The target is a Rieske domain-containing protein, or possibly one domain of it: MSGRYRLTSVETVENEGTWLFTVRDERDEDVEVLLVPCEDDEGGAVEAWVNSCTHEAQPLYREGVGAAVREGAVVCPKHGSMFDTCSGYCDNGPAAETTLPSVEISVEDGQVYLTDGDVRFLRAGPSEDDDDDDGPSSTSHLRL

The starting binder is a nanobody, numbered sequentially along its chain: EVQLVESGGGLVQAGGSLRLSCVASGITIEDDIMAWYRQPPGNERDWVATIVDEKPFYADSVKGRFTVSRDNAKNTLYLQMNSLEPEDTATYYCWDYENQIWGQGTLVTVSS

All structures and mutation effects here come from computer prediction, not measurement.

Upon Y97H, the complex with the target is predicted to form far less readily. The binder's Y97, in CDR3, rests against target H79 and G80 and hydrogen bonds to N92 and the G80 backbone. Histidine keeps a ring, but a smaller, more polar one that may cover this patch poorly. The mutant has no reliable binding pose, so its contacts are unknown.

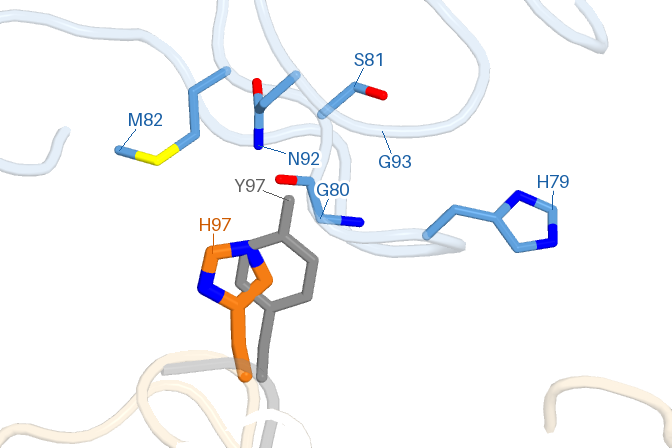
Y97H overlaid on the earlier pose near target H79, G80 and N92, with the old side chain gray, the new one orange and target residues blue. These views use one predicted model apiece and draw its polar contacts as dashes; the description keeps to bonds found in a majority of the models.

The K55R/Y97D variant shows much poorer predicted binding. In CDR2, the binder's K55 lies against target V65 and hydrogen bonds to the backbone of A67. Arginine keeps the charge with a bulkier tip, while aspartate replaces the ring at 97 with a short acid. No convincing complex emerges, and the two effects cannot be separated.

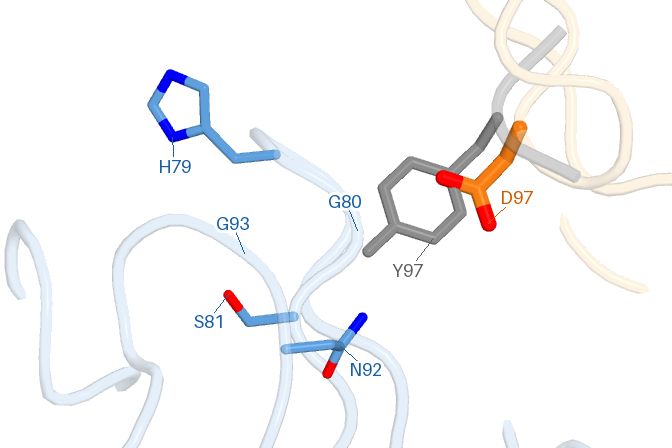
Y97D overlaid on the earlier pose near target H79, G80 and N92.

Under Y97E, predicted affinity for the target drops steeply, again without a dependable pose. This time the acid comes alone, suggesting that a negative charge is a poor substitute for the ring beside target H79 and G80.

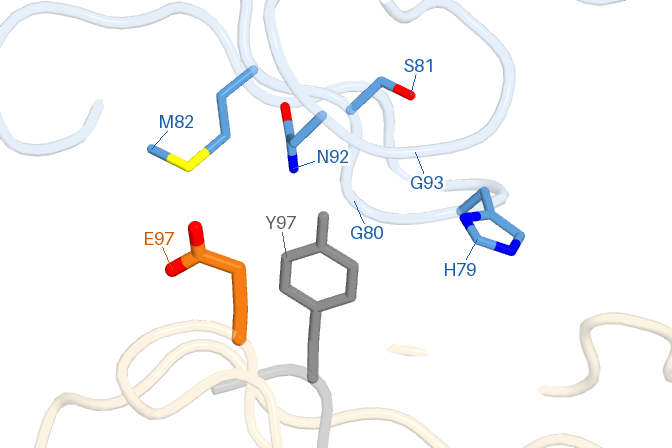
Y97E beside target H79, G80 and N92.

With D31N/Y58N, the binder is expected to grip the target more tightly, and this mutant becomes the working design. Binder position 31, in CDR1, hydrogen bonds to target R70 through its backbone, so the bond survives the loss of the acid. In CDR2, Y58 leaned on target R62, which the smaller N58 only grazes. The binder's I33 also loses touch with target V75. These contacts do not explain the gain, and neither mutation can be credited alone.

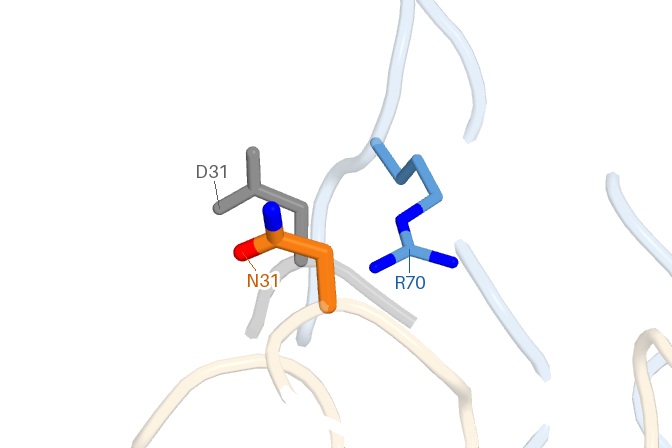
D31N beside target R70.

From what the model says, K55Y likely weakens binding a great deal. A lysine can lay its flexible stem along target V65 while its amine reaches the A67 backbone. A rigid tyrosine may be unable to do both, though the pose is too uncertain to tell.

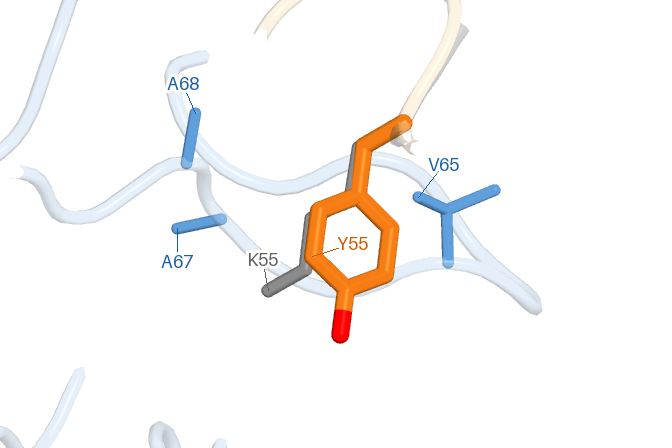
K55Y beside target V65, A67 and A68.

Judged against the working design, the Y97K variant's predicted hold on the target is neither firmer nor looser. In the working design, Y97 contacts target H79 and G80, and its hydrogen bond now goes to the H79 backbone. Lysine keeps only the G80 contact, while binder I33 regains target V75. A ring is apparently not essential here, and a positive charge seems better tolerated than a negative one. Tyrosine stays.

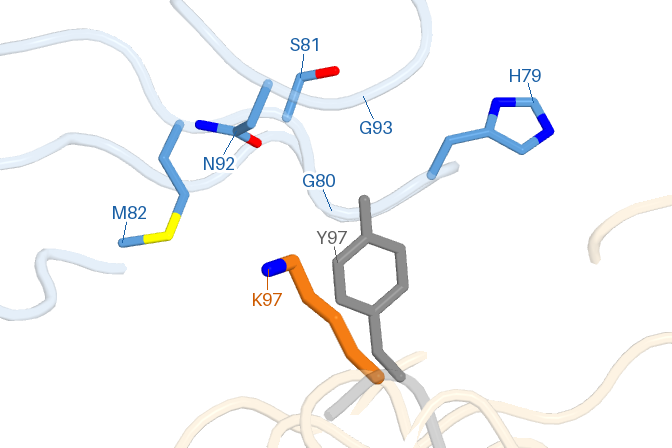
Y97K beside target H79, G80 and N92.

Upon F57R, the modelled complex forms much less readily. The binder's F57, in CDR2, nestles among target R62, A68 and P77. Arginine would bring a charge to the nonpolar alanine and proline and place it near another arginine. Either could explain why no trustworthy pose appears.

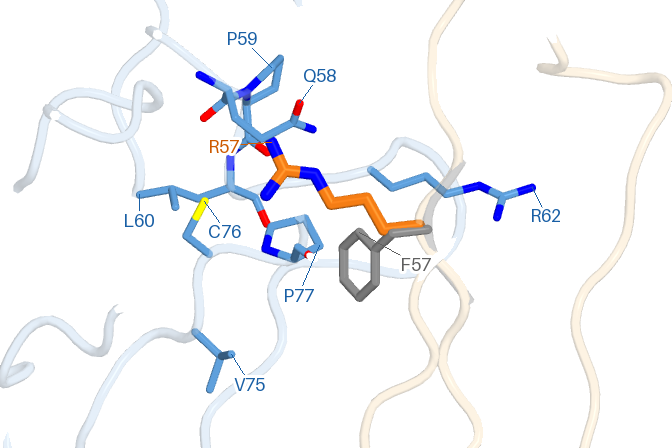
F57R overlaid on the earlier pose near target L60, R62 and P77.

The Y97F variant shows better predicted binding and takes over as the working design, keeping N31 and N58. Removing the hydroxyl costs the hydrogen bond to the target's H79 backbone, but the ring still sits on H79 and G80, and binder I33 meets target V75 again. The lysine mutant also restored that contact without improving, so the likelier lesson is that this patch favors a nonpolar ring and can do without the hydrogen bond.

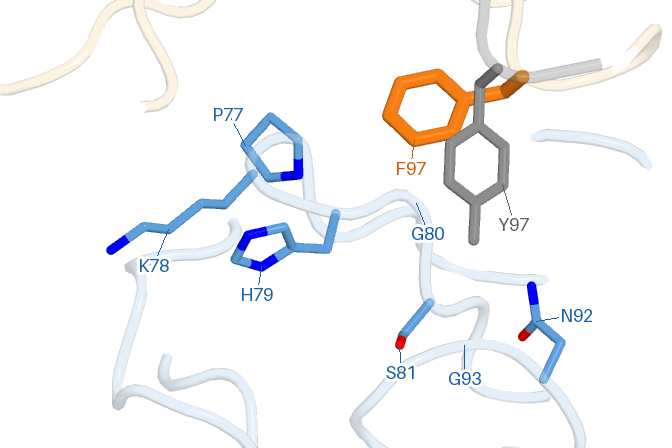
Y97F beside target H79, G80 and N92.

Under V52F/N58S, computed affinity falls sharply. The binder's V52, in CDR2, touches only target A68, whereas phenylalanine also reaches V69 and R70. S58 skims target R62 just as N58 did, and binder F57 picks up target V65. The extra contacts do not account for the loss. The large ring may fit awkwardly, but the serine cannot be ruled out.

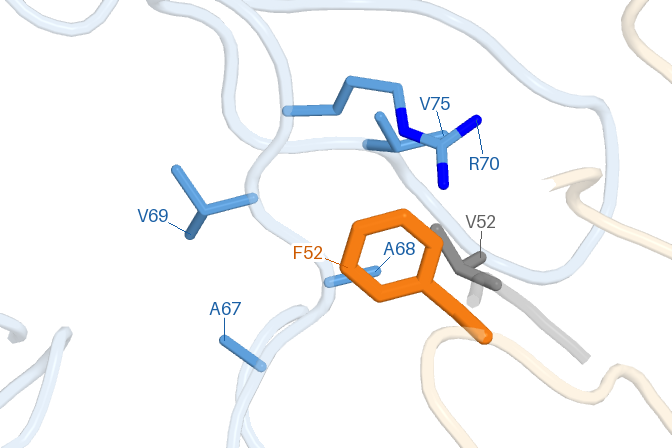
V52F beside target A68, V69 and R70.

With K55M/F57G, the binder is predicted to hold the target far more loosely and finds no credible pose. Methionine retains a greasy chain for target V65 but has no amine to offer the A67 backbone. Glycine removes the whole ring that lay against target R62, A67, A68 and P77. Either loss could be enough.

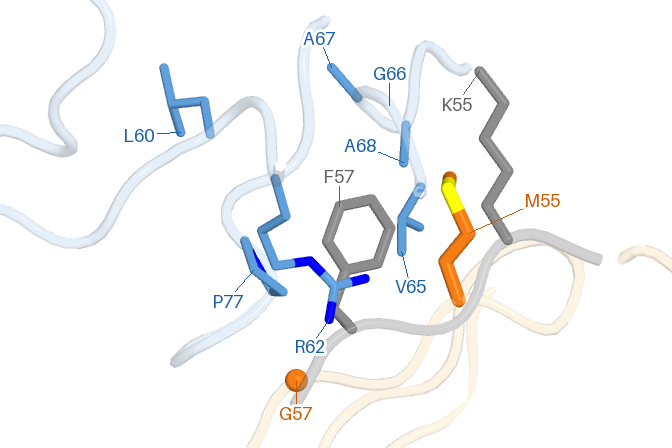
K55M and F57G near target R62, V65, A67 and P77.

According to the model, D53R likely diminishes binding severely. The binder's D53, in CDR2, forms a salt bridge with target R70. Reversing its charge would turn that attraction into repulsion, a plausible reason why the complex can no longer be placed with confidence.

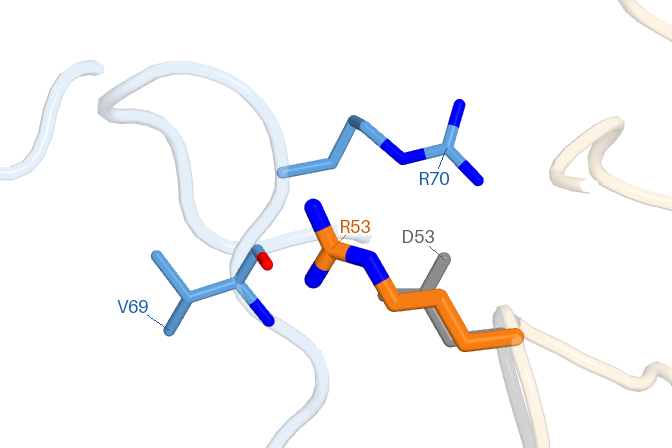
D53R overlaid on the earlier pose near target V69 and R70.

Next to the working design, the T50S/D53N variant's predicted hold is much looser, and its pose is unresolved. The binder's T50, in CDR2, presses on target P77 and hydrogen bonds to its backbone. Serine keeps the hydroxyl but drops a methyl group, while asparagine at 53 keeps the shape but loses the charge that pairs with target R70. Both changes look mild, and their shares of the damage are unknown.

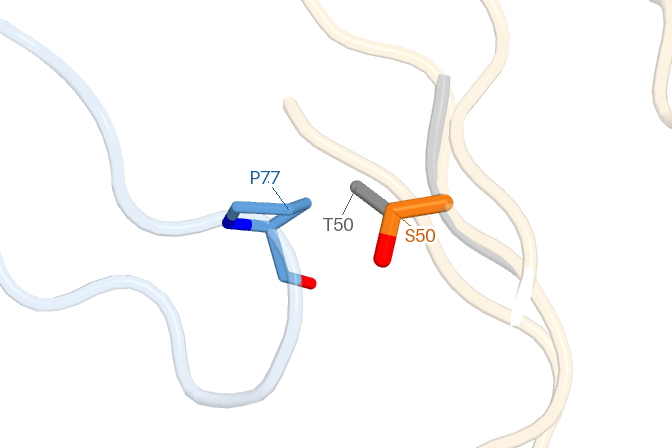
T50S overlaid on the earlier pose near target P77.

Upon I33V/P56G, the complex is expected to form far less readily. In CDR1, the binder's I33 packs against target R70 and V75, while the shorter valine merely brushes R70 and M82. In CDR2, P56 rests on target V65 and hydrogen bonds through its backbone to R62. Glycine loses that bond and hardly reaches V65. Binder V52 gains target V75, but the salt bridge from binder D53 to R70 disappears. Less bulk and a floppier loop may together unsettle the interface.

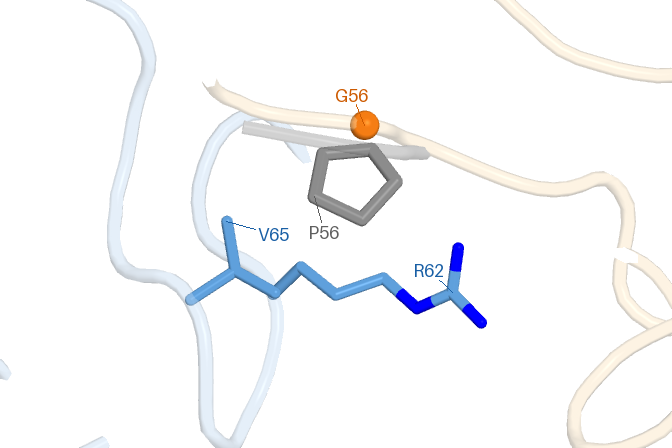
P56G beside target R62 and V65.

The K55I/E98M variant shows far poorer binding in the prediction, with no reliable pose. Isoleucine cannot make the binder lysine's hydrogen bond to the target's A67 backbone. Methionine removes the salt bridge from the binder's E98, in CDR3, to target R70. Hydrophobic side chains seem a poor trade for these polar links, though the pair hides which matters more.

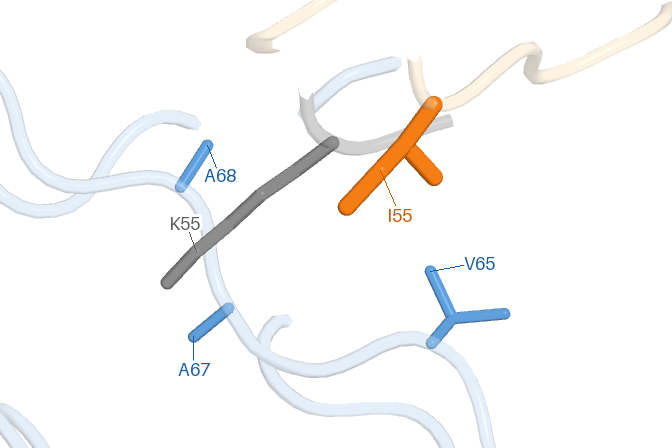
K55I beside target V65, A67 and A68.

Under F97D, predicted affinity plunges and the pose becomes uncertain. Aspartate strips away the binder's ring over target H79 and G80. The result echoes Y97E and strengthens the inference that acids do not suit this site.

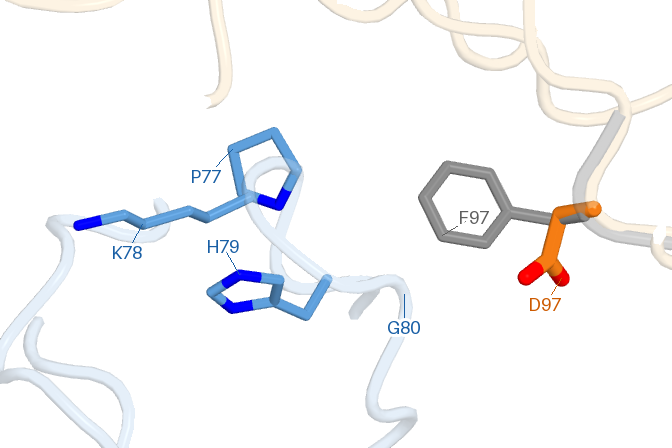
F97D overlaid on the earlier pose near target H79 and G80.

The best design overall is D31N/Y58N/Y97F, predicted to bind far better than the starting nanobody, although its modelled interface is only moderately confident: EVQLVESGGGLVQAGGSLRLSCVASGITIENDIMAWYRQPPGNERDWVATIVDEKPFNADSVKGRFTVSRDNAKNTLYLQMNSLEPEDTATYYCWDFENQIWGQGTLVTVSS

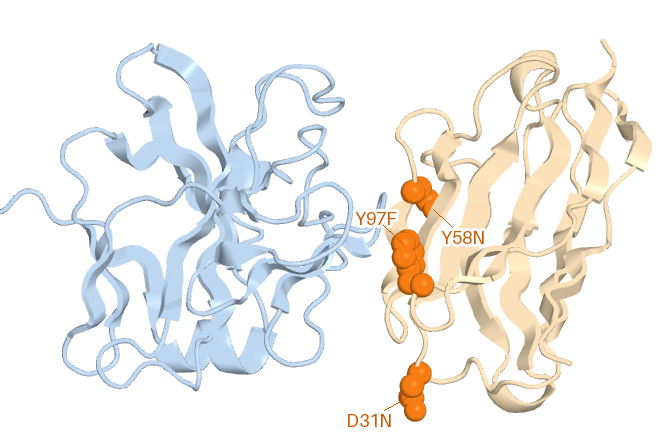
The final complex, with the target pale blue, the binder pale orange and the side chains that differ from the start as orange spheres.

The predictions favor a binder that covers the target's loops with nonpolar side chains and secures them with a few polar links. Over target H79 and G80, binder position 97 does best with phenylalanine. Tyrosine and lysine are tolerated, while histidine and the acids fare badly.

In CDR2, the predictions favor keeping the F57 ring against target R62, A67, A68 and P77, and K55 along V65 and the A67 backbone. Target R70 pairs with two binder acids, D53 and E98, and every mutant that changes either one does much worse. The binder's I33, T50, V52 and P56 also look worth keeping, though each was changed only alongside another residue. The two asparagines, N31 and N58, are favored as a pair. Framework residues Y37 and W47 hydrogen bond to the backbones of target K78 and P77, respectively, but were never varied.

The changes to avoid, going by these predictions, are an acid at binder position 97, a positive charge at 53 or 57, and a ring or purely hydrophobic side chain at 55.